Engineer: This site on the hydrogenase maturation protease from Planctomycetaceae mixes greasy side chains with polar and acidic ones. How can a helical minibinder cover the former without stranding the latter away from water?

Target: MSEIRKQSRQPTMLIAGLGSSHGDDQFGWEVIDRLQGCDVRLKKITHSQALLNHLDTITHLIICDANSETSHEPGEIACYTWPQLPELQRIPASSHASSLTGTLELATETFPDLMKIHIWTVTGKNWEPLSSMSPQVLSAAKDVAELLQRNEIEPHTRGLQNPQFNRVGEFDA

Starting binder: SERRRRLIKKVLQLLRAYQRGDLPSLEAVVRELFREFSPSRIAVVVRFVLSQLGDNSRQAEFLRELLAEVRRRLDDDDDDDDQ

Modelled complex:
């Protein structure tokens, strides 16, 4: 049965930064920028539904997104493993939070190769249009990029023979 | 597969109509979905659209009523037109 086992198919990873150019909502895009040069597929997106165009053949999905969680301090990082429910995520009822949960429900129904989904969040405090990230959130983006490199990307890369693709992905907005 | 691609295309059409507040287009895409996809699949799609970009009152009310009707059909056990 070895020739039909899952390991005959190599894992394919996508890391998506969900965000915008507004204040701390830049967190996910900043993580993607800091991952430039890594041998994994990277995407900046502005709306979670853009993922639906990129999930074919993806087995491991990592999403980086900022939220307004009032019980956390600005810059506080959390990691969730889907399908941990929205109450475990504690994401406010913002368009980002509702949008992501619905998208992931549809994605897991629709894309059979999708085996693992992680959501890395930071608590933001500044959402002013076109403003800079707060220092705490910028520091969190650096930390998350380093964690992803060590704990996800480097192990994944050692197991693959795929050519390196290190250009920042397109926006699907 | 082709069926998956058609589903995603219609999902995005439905989402665009919802975001524009275009109720006639929303209704038209819903009719197309019922011609090809099961009630259970349509419920997933409607929940997805309702989860996006806040609450547009007339469009959201239409979709919530649709979702309630789909749930009643699934609870009745005689909706087996495709699994």

Analyst: Every structure and binding outcome here comes from computation, not experiment. Initially, the binder's first helix pairs Arg4 with target Asp56, rests Ile8 on target Leu52 and Thr110, and lays Leu12 and Leu15 against target Gln49. On its third helix, Val44 and Phe48 cover target Leu106, and Gln52 hydrogen-bonds to target Ser99.

Engineer: The first step changes the binder by Val11→Ile, Val44→Lys, Arg47→Lys and Leu53→Ile. What happens?

Analyst: It is predicted to bind worse and is dropped. No reliable pose emerges, but lysine plausibly suits target Leu106 poorly, bringing charge where Val44 offers hydrocarbon.

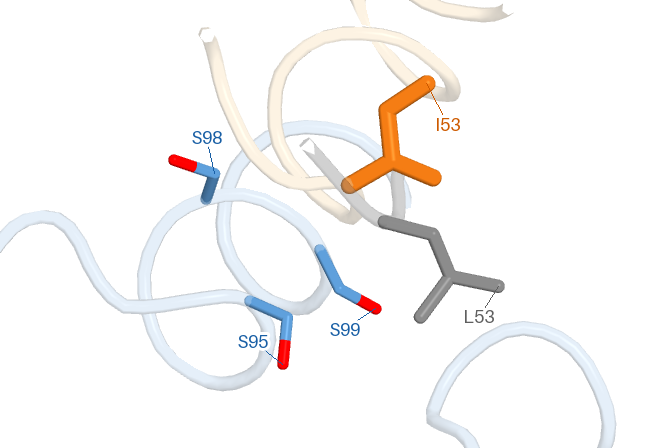
Leu53→Ile overlaid on the earlier pose near target Ser95, Ser98 and Ser99, with the old side chain gray, the new orange and the target blue. The close-ups each come from a single predicted structure, whose polar contacts are dashed; the text counts only contacts that most of the models share.

Engineer: What about Val11→Phe with Arg47→Tyr?

Analyst: The pair is computed to be unfavorable, so the start stands. The original residues only graze target Leu106 and Glu105. Rings might crowd that edge, though the pose is too uncertain to tell.

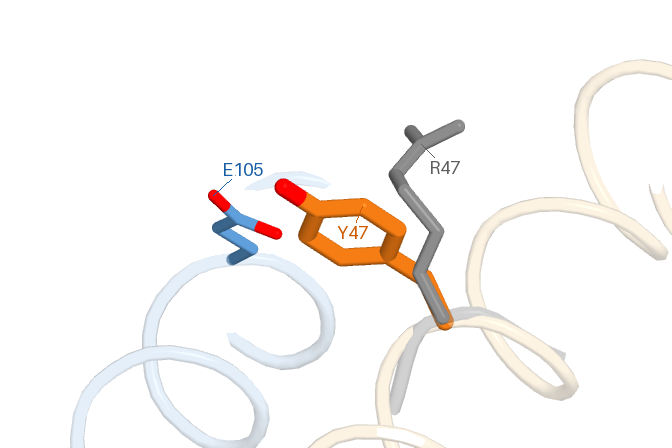
Arg47→Tyr overlaid on the earlier pose, beside target Glu105.

Engineer: And Leu7→Pro with Arg41→Glu?

Analyst: Predicted binding is worse, with no dependable pose, and neither stays. Proline may disrupt the first helix, while glutamate could repel the nearby target Glu109.

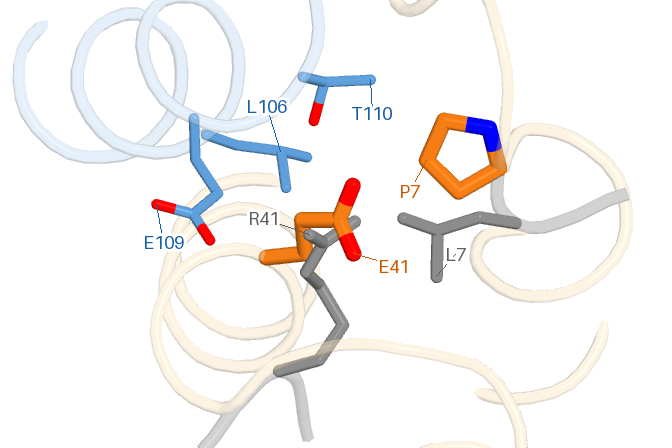
Arg41→Glu and Leu7→Pro on the earlier pose, with target Leu106, Glu109 and Thr110.

Engineer: Next come Gln19→Glu, Leu26→Ile, Arg41→Ser and Ala43→Asp.

Analyst: These are computed to be unfavorable and are discarded. The original residues touch the target lightly or not at all, and the variant has no trustworthy placement. Added negative charge may suit this acidic site badly.

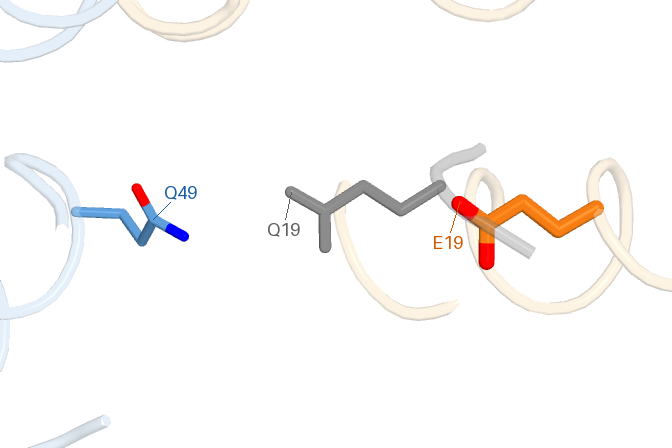
Gln19→Glu on the earlier pose, near target Gln49.

Engineer: How do Leu7→Tyr and Val44→Leu fare?

Analyst: They are predicted to bind better, giving a new best design so far. Tyr7 settles against target Thr110, which leucine only brushes. Leu44 keeps target Leu106 and reaches Glu109 too. Both larger side chains seem to fill spare room, so credit is shared.

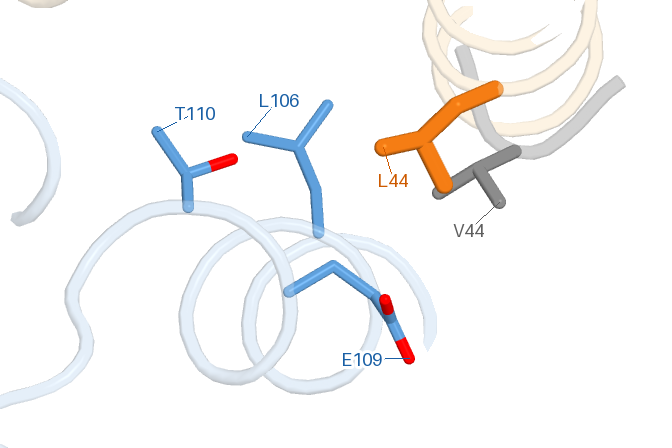
Val44→Leu with target Leu106, Glu109 and Thr110.

Engineer: Building on that, Phe34→Glu and Ser51→Thr?

Analyst: This step is computed to be favorable, and both carry forward. Thr51 rests on target Gly102, which serine merely skims; its extra methyl probably suits the space beside a residue with no side chain. Position 34, on the second helix, makes no lasting target contact either way, so contacts cannot explain its role.

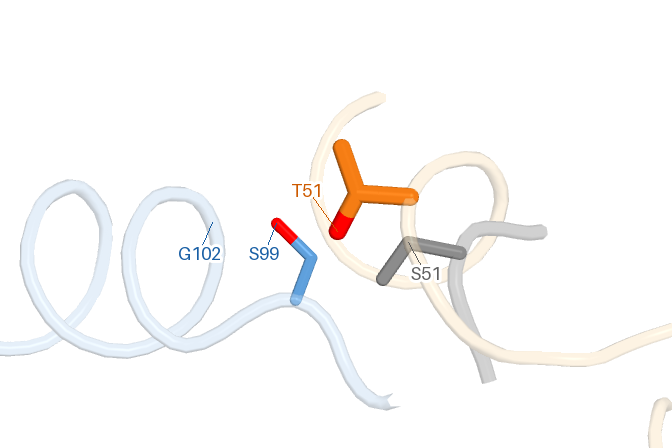
Ser51→Thr beside target Ser99 and Gly102.

Engineer: Then Arg41→Ile and Leu44→Ile?

Analyst: The variant is predicted to bind worse and is set aside. In the best design so far, Arg41 hydrogen-bonds to the backbone of target Glu109, which isoleucine's side chain cannot do. Ile44 keeps leucine's partners, but binder Val11 slips off target Leu106.

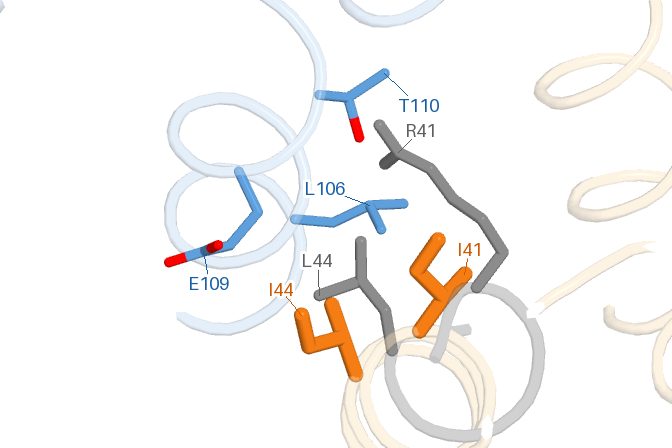
Leu44→Ile and Arg41→Ile with target Leu106, Glu109 and Thr110.

Engineer: Suppose Leu44→Ile comes with Ile8→Val instead.

Analyst: That is computed to be strongly unfavorable, so neither is kept. The shorter Val8 holds target Leu52 and Phe111 but loses Thr110, and binder Val11 again leaves target Leu106. Looser packing apparently outweighs a new hydrogen bond from Arg4 to the backbone of target Thr110.

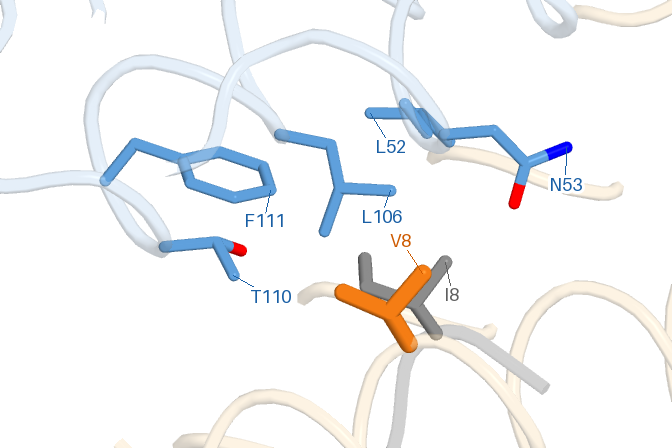
Ile8→Val among target Leu52, Leu106, Thr110 and Phe111.

Engineer: What of Arg4→Pro, Val11→Thr, Leu12→Arg and Leu53→Trp?

Analyst: Predicted binding is far worse, and all are dropped. Pro4 still touches target Phe111 but forfeits the Asp56 salt bridge. Positions 11, 12 and 53 give up their packing on target Leu106, Gln49 and Ala97, respectively, and binder Phe48 loses target Gly102. New contacts from binder Tyr7 and Leu44 evidently cannot compensate.

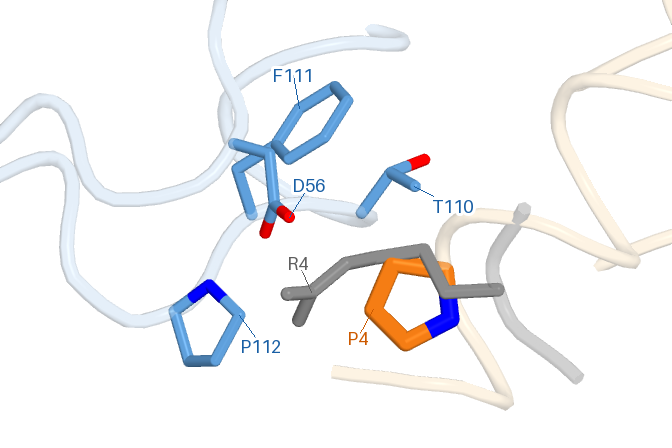
Arg4→Pro with target Asp56, Thr110 and Phe111.

Engineer: Now Arg4→Trp, Gln19→His, Leu44→Trp and Thr51→Glu.

Analyst: The set is computed to be highly unfavorable and goes no further. Without a credible pose I can only infer causes: Trp4 cannot form the salt bridge, Trp44 may be too bulky, and Glu51 would press charge against target Gly102.

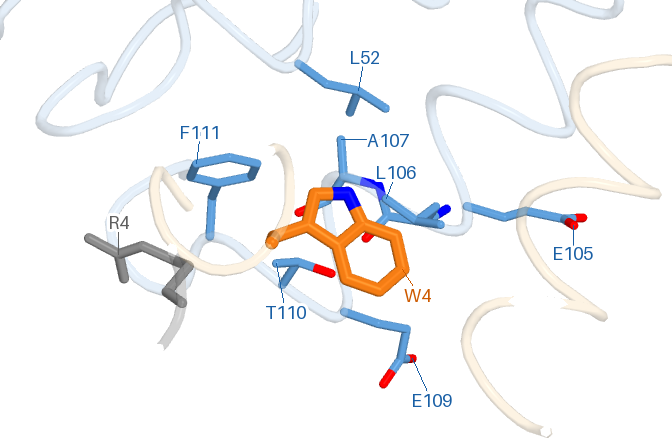
Arg4→Trp on the earlier pose, near target Thr110 and Phe111.

Engineer: And Arg4→Met with Phe48→His?

Analyst: This pair is predicted to bind much worse, lacks a reliable pose and is discarded. Phe48 spans target Leu52, Gly102, Thr103 and Leu106, a largely nonpolar patch that histidine's smaller, polar ring probably covers poorly. Methionine also removes the charge facing target Asp56, so either could be responsible.

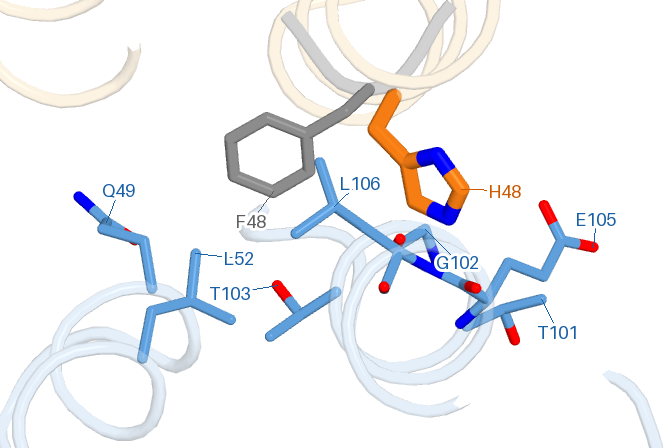
Phe48→His on the earlier pose, among target Leu52, Gly102, Thr103 and Leu106.

Engineer: How about Leu15→Val, Val45→Ala, Gln52→Met and Leu53→Ile?

Analyst: They are computed to be unfavorable and are left behind. Met52 surrenders the hydrogen bond to target Ser99 and only grazes its neighbors. Val15 retreats from target Gln49, Ile53 leaves target Ala97, and binder Val11 and Arg41 lose their holds, suggesting a generally looser fit.

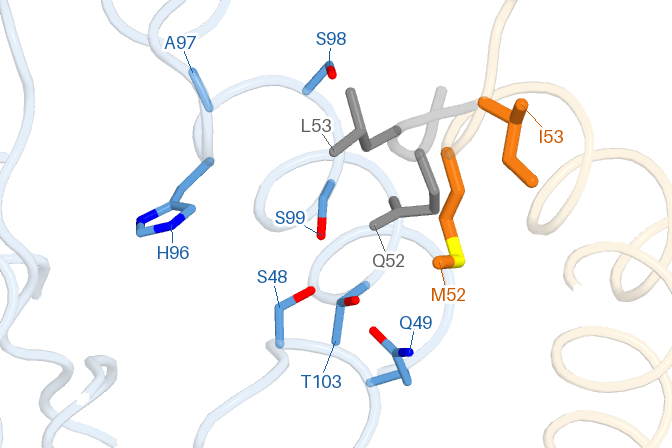
Gln52→Met and Leu53→Ile near target Gln49, Ala97, Ser98 and Ser99.

Engineer: Next are Val11→Ala, Tyr18→Phe, Gln52→Leu and Arg58→Pro.

Analyst: The result is predicted to bind better and becomes the best design so far. Binder Leu52 trades the hydrogen bond for packing against target Gln49, Ser99 and Gly102; its branched shape may fit where methionine's does not. Ala11 recedes from target Leu106 while binder Tyr7 gains that contact. Positions 18 and 58 stay off the interface, and no substitution earns the credit alone.

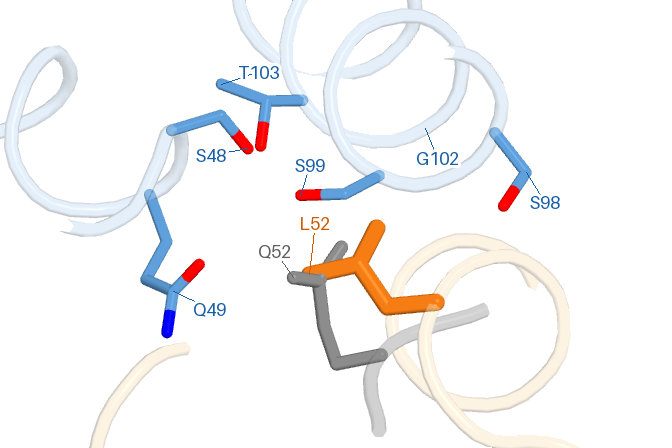
Gln52→Leu with target Gln49, Ser99 and Gly102.

Engineer: From there, Arg4→Trp, Tyr7→His, Ile8→Tyr and Arg41→Tyr?

Analyst: Computed to be very unfavorable, these are not kept. The pose is uncertain, but both arginines' polar links are presumably lost, and tyrosine may overfill Ile8's space among target Leu52, Thr110 and Phe111.

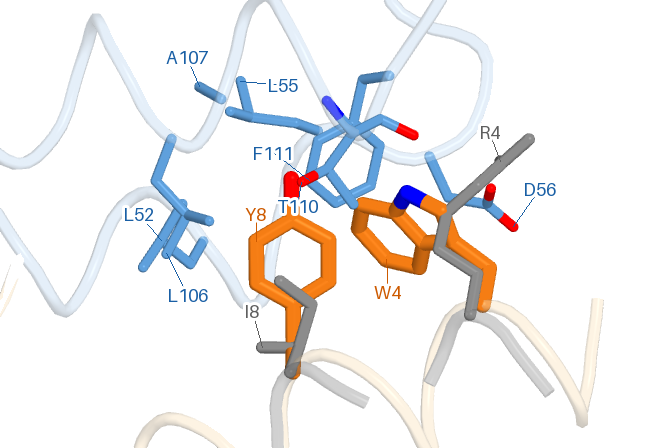
Ile8→Tyr and Arg4→Trp on the earlier pose, with target Leu52, Asp56, Thr110 and Phe111.

Engineer: What follows from Ser1→Lys, Ile8→Thr, Leu44→Asn and Leu52→Ser?

Analyst: Far worse predicted binding, with no convincing pose, so the design stays unchanged. Positions 8, 44 and 52 all swap hydrocarbon for polar groups, likely weakening the packing of both contacting helices.

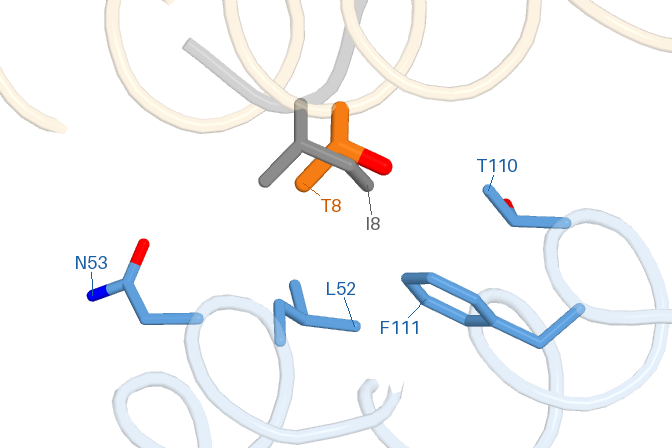
Ile8→Thr near target Leu52, Thr110 and Phe111.

Engineer: And Arg4→Phe, Ala11→Ser, Leu15→Ala and Thr51→Ala?

Analyst: This is computed to be markedly unfavorable and is dropped. No firm placement emerges. Phenylalanine cannot pair with target Asp56, and the alanines probably leave gaps at target Gln49 and Gly102.

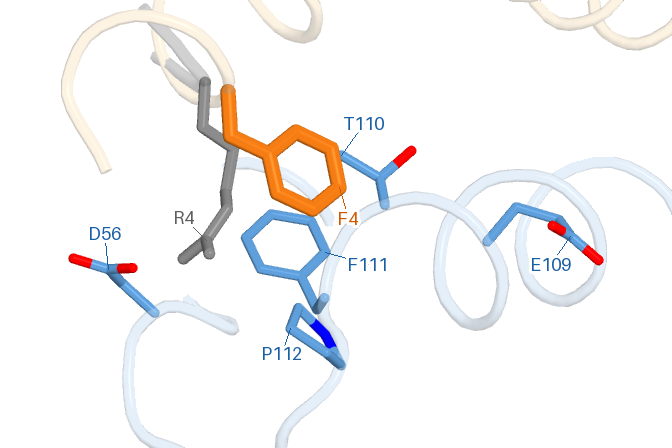
Arg4→Phe on the earlier pose, with target Asp56, Thr110 and Phe111.

Engineer: Consider Arg4→Tyr, Arg5→Lys, Leu12→Arg and Leu44→Glu.

Analyst: They are predicted to bind far worse, again without a dependable pose, and are discarded. Arg4 and Arg5 both form salt bridges with target Asp56 beforehand, and only the lysine keeps that charge. Glu44 would also face greasy Leu106 and acidic Glu109 on the target, a likely mismatch.

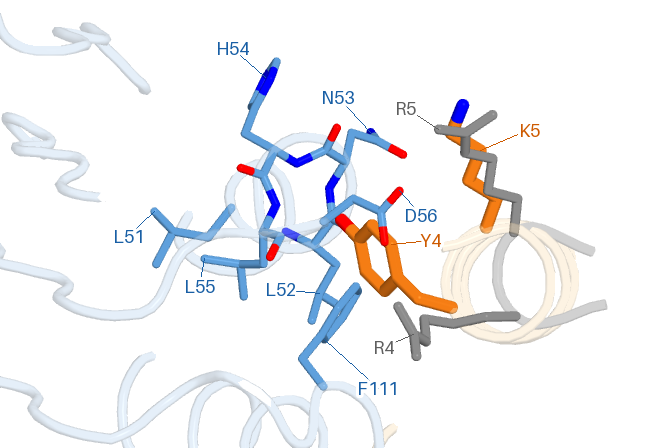
Arg4→Tyr and Arg5→Lys on the earlier pose, near target Asp56 and Phe111.

Engineer: Which design is best overall?

Analyst: The one carrying Leu7→Tyr, Val11→Ala, Tyr18→Phe, Phe34→Glu, Val44→Leu, Ser51→Thr, Gln52→Leu and Arg58→Pro. It is predicted to bind far better than the start, with a confidently modelled interface.

Final binder: SERRRRYIKKALQLLRAFQRGDLPSLEAVVRELEREFSPSRIALVVRFVLTLLGDNSPQAEFLRELLAEVRRRLDDDDDDDDQ

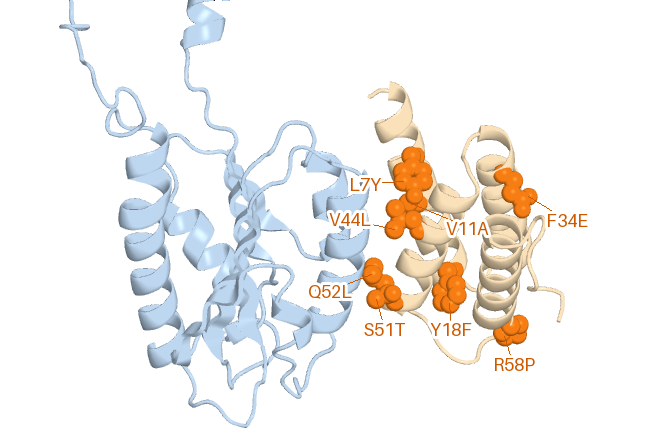
The final complex, with the target pale blue, the binder pale orange and side chains differing from the start as orange spheres.

Engineer: So what does this target want?

Analyst: The predictions favor a snug, mostly nonpolar center: binder Ile8 and Phe48 over target Leu52, Tyr7 and Leu44 over target Leu106, Thr51 against target Gly102, and leucines at 12, 15 and 52 around target Gln49. At the rim, they favor binder Arg4 and Arg5 beside target Asp56, and Arg41 reaching the backbone of target Glu109. They argue against replacing Arg4, resizing Ile8, or putting polar or charged groups at 44 and 48. Because substitutions always come in groups, these are patterns, and no single residue's effect is isolated.